Editing an antibody against a Bacillota acetyltransferase

A lone tryptophan stands out in the site explored here, its broad ring carried on a strand of a GCN5-related N-acetyltransferase from Bacillota. The binder is an antibody Fv, edited step by step. Every structure and outcome below comes from computer prediction, and none has been confirmed by experiment.

The target: MITRPVIRHDMTVVPPHKTRDDKYYIGFFDGDKLIAMLDLITKYPDEITAWVGLFMVDSQYQGKGIGTEIFSDIMSALKKSGFKQIELAYAKGNKQSEHFWEKNGFFKTGNEAEEPGYTAIVMGRLL

The starting antibody: VH: QVQLQESGPGLVKPSETLSLTCTVSGGLFRYYQWSWVRQPPGKGLEWIGYIDGSGSTNYNPSLKSRLTISVDMSKSQFSLTLSSATAADTAVYYCARISIGDPKGYFAYWGQGTLVTVSS VL: DIVMTQSPLSLPVTPGEPASISCRSSQSLLYLLIYNLLAWYLQKPGQSPQLLIYLASNRLSGVPDRFSGSGSGTDFTLKISRVEAEDVGVYYCMQYLQYPDTFGQGTRLEIK

The two are predicted to dock like this:
């Protein structure tokens, strides 16, 4: 089991810890302040894929390119670990999420899934 | 619109293999994890294990030595076998879908359940 | 394994009165510093379990707002502000932080 902290010039990355065999979550700090969180699920839905369960950036830090920077580092680490693609789902109608993921090279796979109270749209990207 | 339906024999003899299939309709099969849960009559719920679309499994350690969960992607089905059945395996067996909502892991969709009795 | 302990195990309630069910976990269910990976289910007589609450406090779409979940870490509560006859059944909490997923023993809610 491999933990892959992301190190930034002016940020502290909390090492990921595992809640299940396949789940990791990573906190990103500026000093004492938590500024971003990532829920990452490896080998899901298959052995060559990583899944983003949740990625959120503190509202005071949004719009400054921090999310793109953090995610670029995560993608590089996943590629080095041998993963071939990364997937996620977002709530249909959430244009902010859609635009963010499109800017990071994601495209809609054409798959949609029923969840209680919303439709999940699946996006993917090659690494 | 997602529907799960359990099927299989309702009576199993002791020492024989308990075998059930869950048929899934109306949803994406590949992107979810699929779980079995059981409930002995008058008792609480016990998680059995799950399988995903790649065939990767996770089993309750209490059952692991006797348990196999398998998937047939072409039929949107996943199956349970539990070898060396005893009376303690008498239960209503449910299949359920593990949500992909954030954070995931809860069961919003369940089958109707099927009673399996282990008896001579 | 994370042990889930419910109390009370039996809960007779007069219709229209509030009800409260406690669930305690043997270790914290906190995930990503802000999410508690706890769900509440209701199993009505003769039916499959149905999800009421996820993430400790999020009510599933379609569940009446008289149901509410609260708590964090190791201590969680399901409240019903005014019990109705259709609420009869067994309530289970479930942790989904670590495998194996584990349920509480159940709380049987009955009309007295």
């Amino acid at each position: 089991m491999i933990t892959r902290p992301v190190i930034r010039h002016d940020m502290t990355v909390v090492p990921p810890h595992k809640t299940r065999d396949d789940k990791y979550y990573i906190g990103f700090f500026d000093g004492d302040k938590l500024i971003a969180m990532l829920d990452l699920i490896t080998k899901y839905p298959d052995e060559i894929t990583a899944w983003v369960g949740l990625f959120m950036v503190d509202s005071q830090y949004q719009g400054k390119g921090i999310g793109t920077e953090i995610f670029s580092d995560i993608m590089s680490a996943l590629k080095k670990s041998g993963f071939k693609q990364i997937e996620l789902a977002y709530a249909k109608g959430n244009k902010q999420s859609e635009h963010f993921w499109e800017k990071n090279g994601f495209f809609k796979t054409g798959n949609e899934a029923e969840e209680p109270g919303y439709t999940a749209i699946v996006m993917g990207r090659l690494l | 619109q997602v529907q799960l339906q359990e099927s299989g024999p309702g009576l199993v003899k002791p020492s024989e293999t308990l075998s059930l299939t869950c048929t899934v309709s109306g949803g994406l099969f590949r992107y979810y994890q699929w779980s079995w849960v059981r409930q002995p009559p008058g008792k609480g719920l016990e998680w059995i294990g799950y399988i995903d679309g790649s065939g990767s499994t996770n089993y309750n350690p209490s059952l692991k030595s006797r348990l196999t969960i398998s998937v047939d992607m072409s039929k949107s089905q996943f199956s349970l076998t539990l070898s060396s059945a005893t009376a303690a395996d008498t239960a209503v067996y449910y299949c359920a879908r593990i949500s992909i909502g954030d954070p995931k892991g809860y069961f919003a969709y369940w089958g109707q359940g099927t009673l399996v009795t282990v008896s001579s | 394994d994370i042990v889930m302990t419910q109390s009370p195990l039996s809960l007779p309630v007069t219709p229209g009165e509030p009800a409260s069910i406690s669930c305690r976990s043997s270790q914290s269910l906190l995930y990503l510093l802000i999410y508690n990976l706890l769900a509440w289910y209701l199993q009505k007589p003769g039916q499959s379990p149905q999800l009421l609450i996820y993430l400790a406090s999020n009510r599933l779409s379609g569940v009446p707002d008289r149901f509410s979940g609260s708590g964090s870490g190791t201590d969680f509560t399901l409240k019903i502000s005014r019990v109705e006859a259709e609420d009869v059944g067994v309530y289970y909490c479930m942790q989904y932080l670590q495998y194996p997923d584990t349920f509480g023993q159940g709380t049987r809610l009955e009309i007295k």

HC and LC mark the antibody's heavy and light chains, and residues without either label belong to the target. Numbering runs sequentially along each chain, not by an antibody scheme. Each variant is made from and compared with the template, the best design so far. At first that is the starting antibody, which the model cannot place reliably on the target.

The first variant changes HC Arg30 to Tyr in CDR-H1, where no contacts can yet be assigned. Is it predicted to lose affinity?

Result: Yes, predicted affinity falls. The placement remains uncertain, so contacts cannot explain why. The template keeps its arginine.

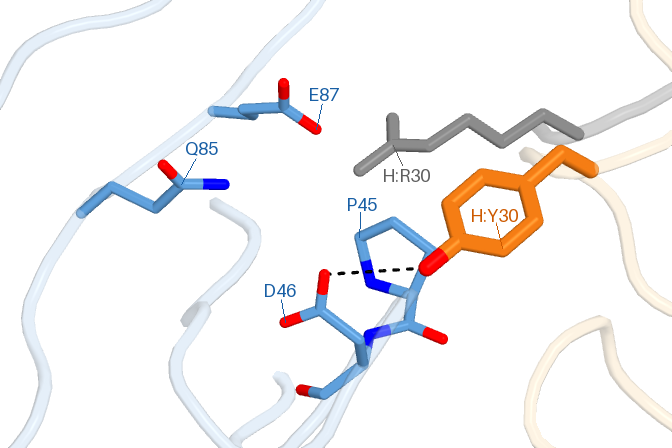
HC Arg30 to Tyr near Pro45, Asp46 and Glu87, with the old side chain gray, the new one orange and target residues blue. The close-ups each come from a single predicted structure, whose polar contacts are dashed; the text counts only contacts that most of the models share.

Take HC Asp102 to Glu in CDR-H3 with LC Leu33 to Phe in CDR-L1, again without a dependable pose to consult. Going by the model, would I regret ordering this pair?

Result: No, predicted binding improves, and this becomes the template. HC Glu102 lies against Gly53 and Leu54, though close to the like charge of Asp39, while LC Phe33 finds no consistent partner. Glutamate's longer reach may help, but the two edits cannot be separated.

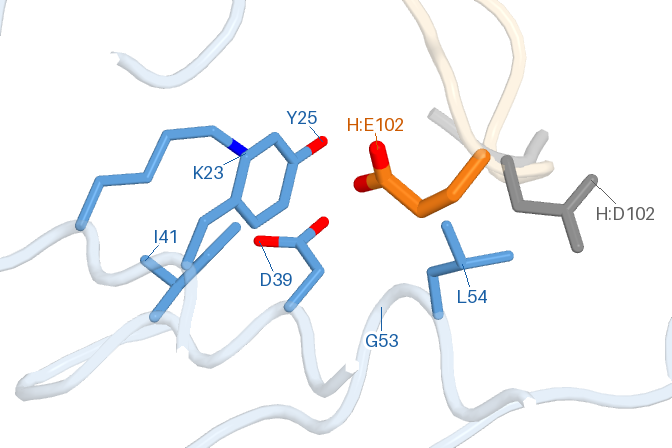
HC Asp102 to Glu, with Lys23, Asp39, Gly53 and Leu54.

HC Tyr32 in CDR-H1 touches Ala113 and Glu115, hydrogen bonding to the latter, and LC Leu32 in CDR-L1 rests on Met37. Hypothetically, would HC Tyr32 to Phe with LC Leu32 to Pro make the binder worse or better?

Result: Better in the prediction, and both edits carry forward. HC Phe32 keeps Ala113 but has no hydroxyl for Glu115. LC Pro32 meets Tyr25, and LC Phe33 takes over at Met37. Proline restricts the backbone and may present its aromatic neighbor better, though either edit could be responsible.

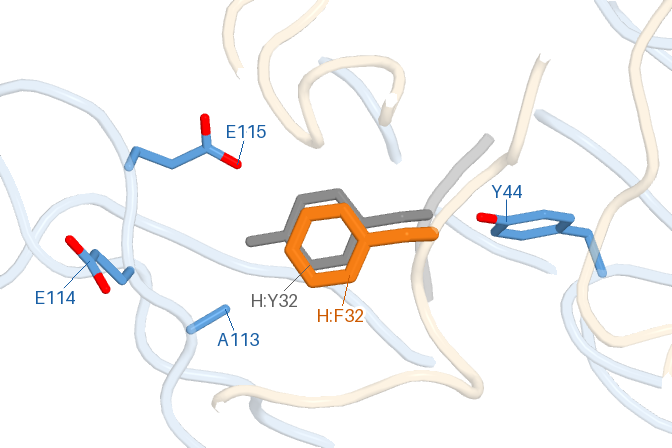
HC Tyr32 to Phe, with Tyr44, Ala113 and Glu115.

In this template, HC Arg30 leans on Pro45 and forms salt bridges with Asp46 and Glu87. Suppose I'm deciding whether to order HC Arg30 to Tyr on this background. Is it expected to bind better or worse?

Result: Worse; predicted binding drops, and the arginine stays. Tyrosine keeps Pro45 and hydrogen bonds to Asp46, but both salt bridges go, as does one between HC Asp52 and Arg20. A neutral ring is probably a poor substitute for a positive charge between two carboxylates.

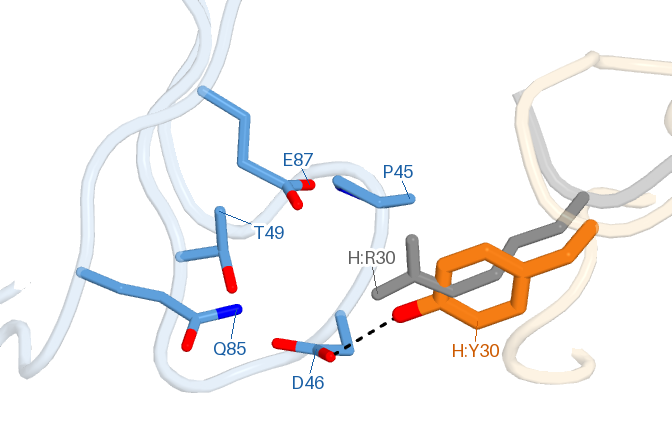
HC Arg30 to Tyr, with Pro45, Asp46, Thr49 and Glu87.

HC Asp52 in CDR-H2 sits against Tyr44 as well as pairing with Arg20. Does HC Asp52 to Ile strengthen modelled binding?

Result: Yes, modelled binding strengthens, giving a new template. Isoleucine retains the Tyr44 contact and gives up the salt bridge. Burying a carboxylate against a ring costs favorable interactions with water, so a nonpolar side chain likely suits this spot better.

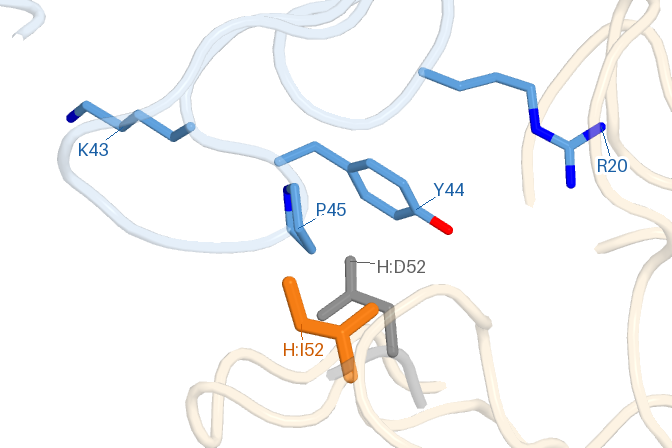
HC Asp52 to Ile, with Arg20, Tyr44 and Pro45.

In CDR-H1, HC Gly26 has no regular partner, and HC Leu28 touches Asn111 and Glu112. True or false: with HC Gly26 to Ala and HC Leu28 to Ile, predicted binding falls below the template's.

Result: False; it is predicted to bind about as well, and the template stands. Alanine finds no partner either, and isoleucine covers the same residues as leucine, as a close relative might. HC Phe32 adds a backbone hydrogen bond to Tyr44, without evident benefit.

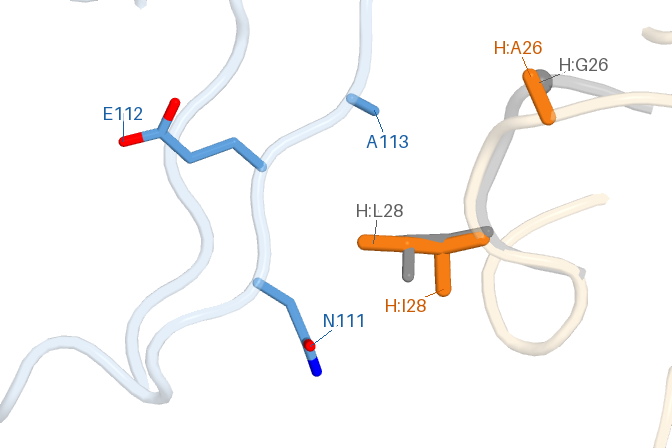
HC Leu28 to Ile and HC Gly26 to Ala, with Asn111, Glu112 and Ala113.

HC Leu28 and HC Phe32 together cover the stretch from Asn111 to Ala113. Does a variant with HC Leu28 to Tyr and HC Phe32 to Tyr lose computed affinity?

Result: Yes, computed affinity is lost, and neither edit is kept. HC Tyr28 extends to Ala113, and HC Tyr32 hydrogen bonds to Glu115 and, through its backbone, to Tyr44. However, HC Val2 leaves Glu114, HC Tyr31 loses its hydrogen bond to Glu87, and HC Ile100 leaves Ala89. The added bulk may unsettle these neighbors.

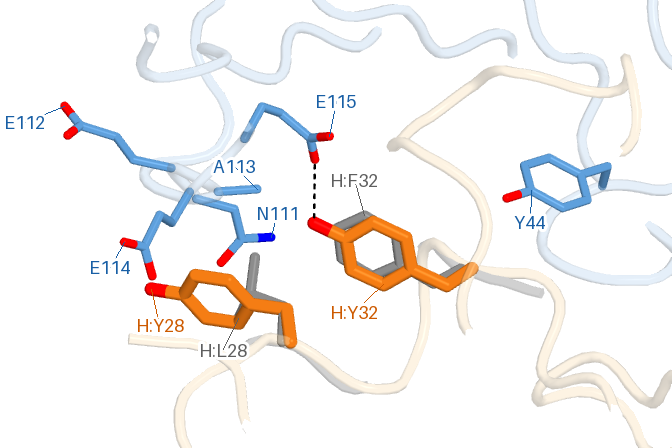
HC Leu28 to Tyr and HC Phe32 to Tyr, with Tyr44, Asn111, Ala113 and Glu115.

At the base of CDR-H3, HC Arg97 forms a salt bridge with Glu115 and a hydrogen bond to the Glu114 backbone. LC Tyr99 in CDR-L3 only grazes Arg20. Would I regret ordering HC Arg97 to Ser with LC Tyr99 to Gln?

Result: Probably; predicted binding gets worse, so the template stays. Serine holds nothing, glutamine still only grazes Arg20, and the pose shifts. HC Val2 loses Glu114, and HC Ile100 trades Ala89 for Ala113. Removing a charged anchor is the likelier cause, although it is not tested alone.

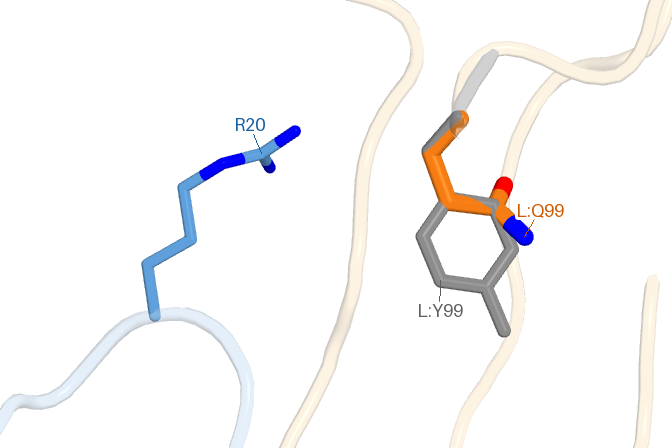
LC Tyr99 to Gln beside Arg20, with the old binder laid onto the new pose.

HC Phe32 rests on Ala113, and LC Tyr99 remains at the fringe of Arg20. Would HC Phe32 to His with LC Tyr99 to Phe make things worse or better?

Result: Neither, as modelled, and the pair is left behind. Histidine hydrogen bonds to Glu115, and phenylalanine sits more fully against Arg20. CDR-H2 gains contacts with Pro45, while HC Val2 loses a hydrogen bond to Glu114. The exchanges may simply balance.

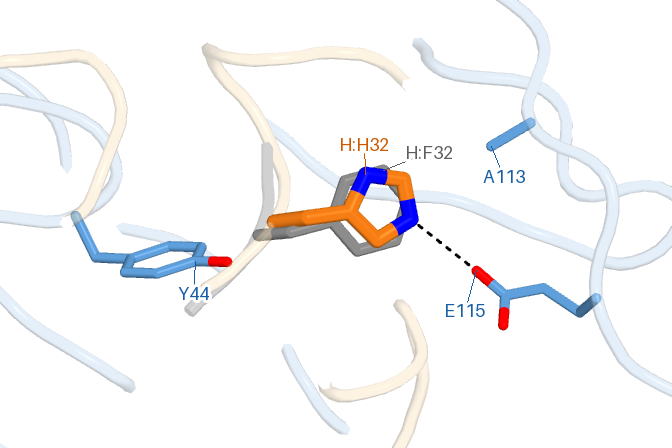
HC Phe32 to His, with Tyr44, Ala113 and Glu115.

HC Tyr50 in CDR-H2 makes no lasting target contact, whereas HC Ser99 in CDR-H3 hydrogen bonds to Glu115. If I order HC Tyr50 to Val with HC Ser99 to Leu, should I expect better or worse binding?

Result: Worse, by prediction, so both are dropped. Leucine replaces the hydrogen bond with packing against Glu115 and Pro116, valine makes no steady contact, and HC Val2 leaves Glu114. The lost bond could matter, but so could removing a large ring that may support the antibody's own loops.

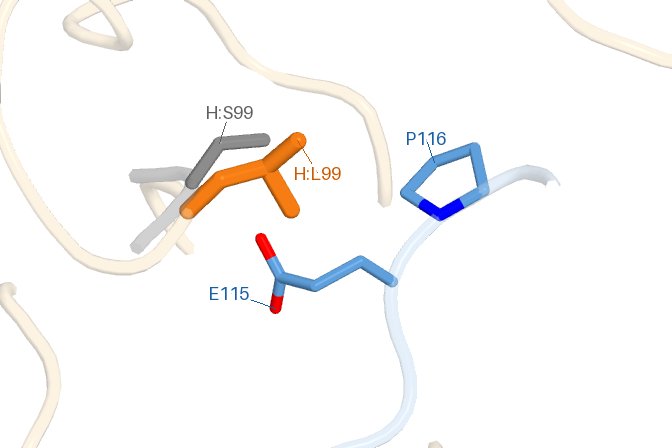
HC Ser99 to Leu, with Glu115 and Pro116.

HC Lys104 in CDR-H3 just brushes Trp51, the site's tryptophan. Does HC Lys104 to His strengthen predicted binding?

Result: No, predicted binding stays about the same, and lysine remains. Histidine lies against Lys23 and Tyr25 and hydrogen bonds to Tyr25. The new contacts look attractive but bring no clear advantage.

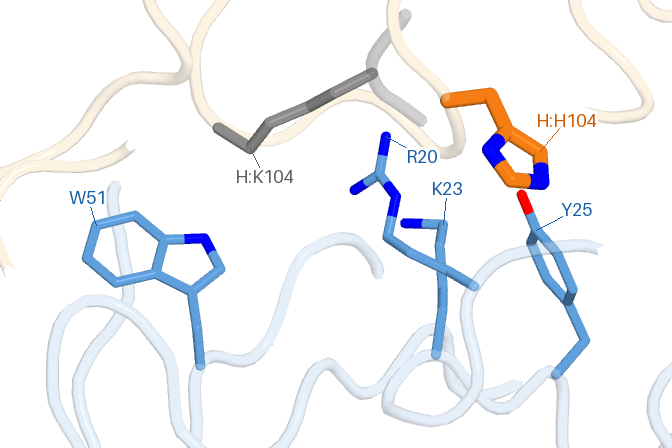
HC Lys104 to His, with Lys23, Tyr25 and Trp51.

Also in CDR-H3, HC Gly101 has no steady partner, and HC Tyr109 lies against Pro116. True or false: HC Gly101 to Ser with HC Tyr109 to Glu is expected to bind less well than the template.

Result: True, predicted binding is far worse, and the pair is discarded. Serine hydrogen bonds to Tyr118, and HC Pro103 and LC Tyr31 gain contacts, but glutamate scarcely reaches Pro116 and HC Val2 loses Glu114. Swapping a ring for a negative charge near Glu114 and Glu115 is a plausible cause, though serine may contribute.

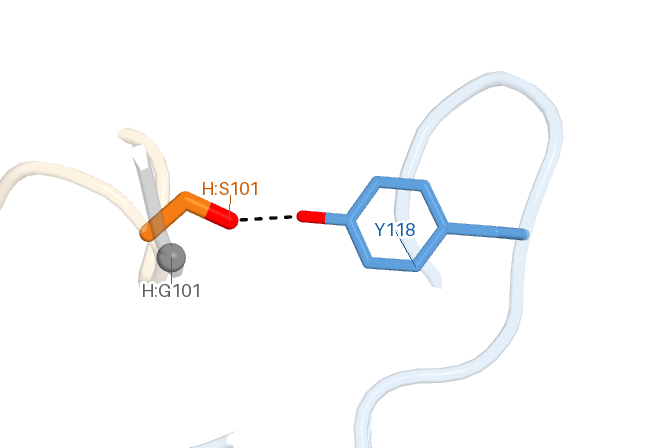
HC Gly101 to Ser, with Tyr118.

HC Ser54 in CDR-H2 touches Asp46, and LC Tyr96 in CDR-L3 has no regular partner. Does HC Ser54 to Tyr with LC Tyr96 to Glu cost predicted affinity?

Result: No, predicted affinity is preserved, and the template is unchanged. The new tyrosine only skims Pro45, while glutamate gains a salt bridge and a backbone hydrogen bond with Lys18. That gain may be small, or offset by losing the Asp46 contact.

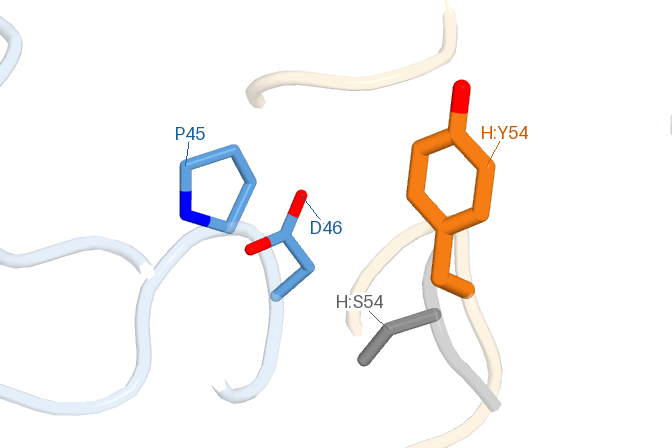
HC Ser54 to Tyr, with Pro45 and Asp46.

Neither HC Gly26 nor HC Asn58, in CDR-H2, consistently touches the target. Would I regret ordering HC Gly26 to Arg with HC Asn58 to His?

Result: Not really; computed binding is about the same, and neither is adopted. Arginine forms a salt bridge with Glu114, histidine finds no partner, and HC Ser54 gains a hydrogen bond to the Pro45 backbone. Salt bridges at an interface's edge compete with water, which may limit this one's value.

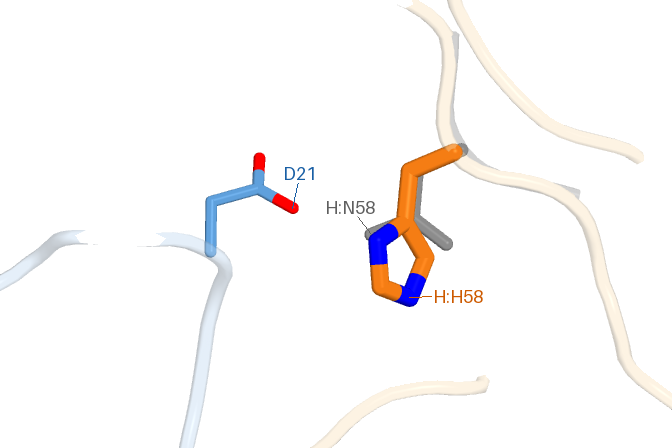
HC Asn58 to His, with Asp21.

HC Ser99 still hydrogen bonds to Glu115, and LC Ser61 in CDR-L2 lightly touches Pro116 and Gly117. Would HC Ser99 to Ile with LC Ser61 to Lys be worse or better?

Result: Neither in the prediction, so both serines stay. Isoleucine meets Glu115 and Pro116, as leucine did, and lysine lies along Gly117 and hydrogen bonds to its backbone. The HC Ser99 bond thus seems replaceable, at least alongside this lysine, which cautions against blaming the earlier loss on leucine alone.

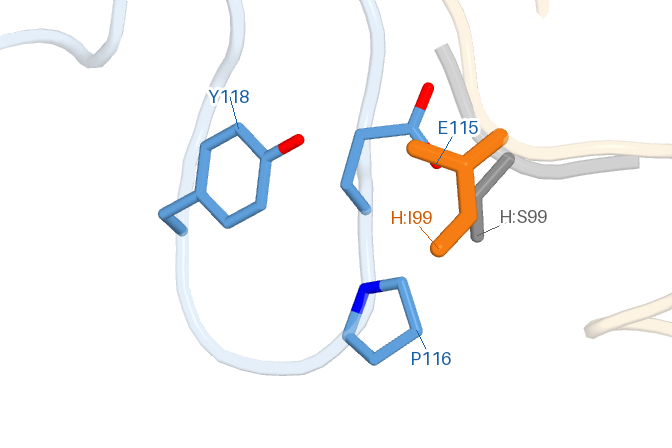
HC Ser99 to Ile, with Glu115, Pro116 and Tyr118.

HC Gly53 in CDR-H2 and HC Gly101 in CDR-H3 both lack stable target contacts. I'm weighing HC Gly53 to Ser with HC Gly101 to Leu. Is the variant predicted to bind better or worse?

Result: Better; predicted binding improves, and this is the new template. Serine hydrogen bonds to the Pro45 backbone, and leucine nestles among Ala89, Tyr90, Ala91 and Tyr118. HC Ile100 gains Ala113 as HC Phe32 loses it, and HC Tyr31 leaves Pro45. Leucine appears to fill a nonpolar patch that glycine leaves open, though the credit belongs to the pair.

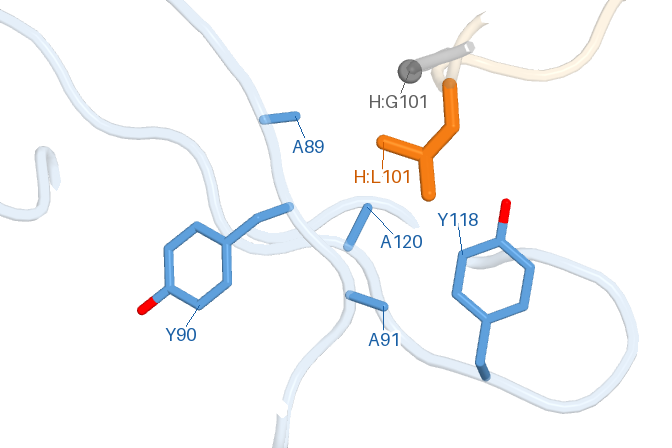
HC Gly101 to Leu, with Ala89, Tyr90, Ala91 and Tyr118.

HC Gly105 in CDR-H3 grazes His17, while LC Tyr31 in CDR-L1 spreads over Val14, Pro15, Pro16 and Tyr25. Does HC Gly105 to Asn with LC Tyr31 to Asn strengthen modelled binding?

Result: Yes, modelled binding strengthens, and both edits are kept. The asparagines contact little: HC Asn105 brushes Lys23, and LC Asn31 brushes Tyr25. HC Tyr109 loses a hydrogen bond to Glu114, but LC Phe33 gains Tyr25, Leu38 and Asp39. Removing the bulky tyrosine may let that ring settle further in, though the edits are not tested separately.

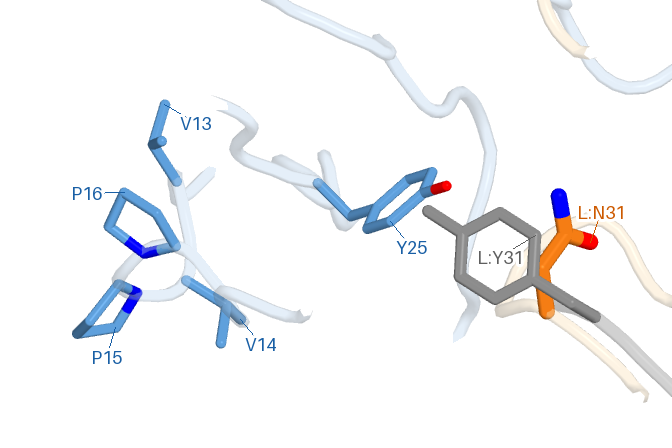
LC Tyr31 to Asn, with Val14, Pro15, Pro16 and Tyr25.

This last variant is the best overall, with a confidently modelled interface and far better predicted binding than the start. It carries HC Phe32, Ile52, Ser53, Leu101, Glu102 and Asn105, plus LC Asn31, Pro32 and Phe33.

The final antibody: VH: QVQLQESGPGLVKPSETLSLTCTVSGGLFRYFQWSWVRQPPGKGLEWIGYIISSGSTNYNPSLKSRLTISVDMSKSQFSLTLSSATAADTAVYYCARISILEPKNYFAYWGQGTLVTVSS VL: DIVMTQSPLSLPVTPGEPASISCRSSQSLLNPFIYNLLAWYLQKPGQSPQLLIYLASNRLSGVPDRFSGSGSGTDFTLKISRVEAEDVGVYYCMQYLQYPDTFGQGTRLEIK

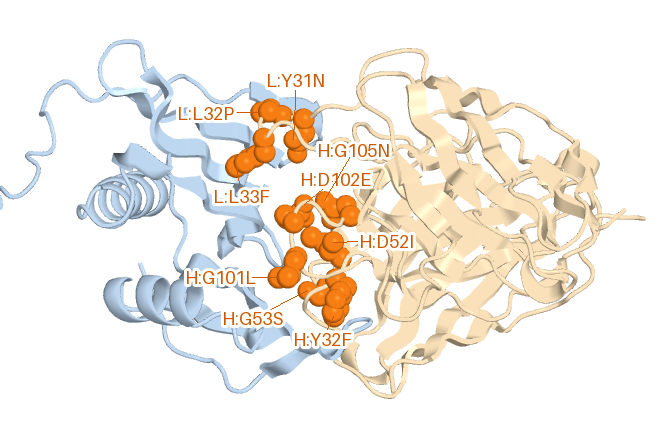
The final complex, with the target pale blue, the binder pale orange and side chains that differ from the start as orange spheres.

So what does this target want? The predictions favor positive charges at its acidic spots: HC Arg30 between Asp46 and Glu87, and HC Arg97 at Glu115. They favor nonpolar side chains over the strands and nearby rings, with HC Ile52 on Tyr44, HC Ile100 on Trp51 and Ala89, HC Leu101 by Tyr90 and Tyr118, and HC Tyr109 on Pro116. LC Phe33, beside LC Pro32 and a smaller residue at LC 31, covers the patch around Tyr25, Met37, Leu54 and Met56.

Polar groups complete the modelled fit. HC Tyr31 touches Trp51 and hydrogen bonds to Glu87 and Asn111, HC Ser53 and HC Ser54 hold the Pro45 backbone, and HC Glu102 pairs with Lys23 despite nearby Asp39. Only the preferences at HC 30 and HC 52 rest on single edits; the others are inferred from pairs or contacts.

The predictions argue against removing either arginine, keeping aspartate at HC 52, placing tyrosines at both HC 28 and HC 32, or combining an acid at HC 109 with serine at HC 101. They also give little reason to chase extra hydrogen bonds and salt bridges around the rim, which repeatedly leave predicted binding where it was.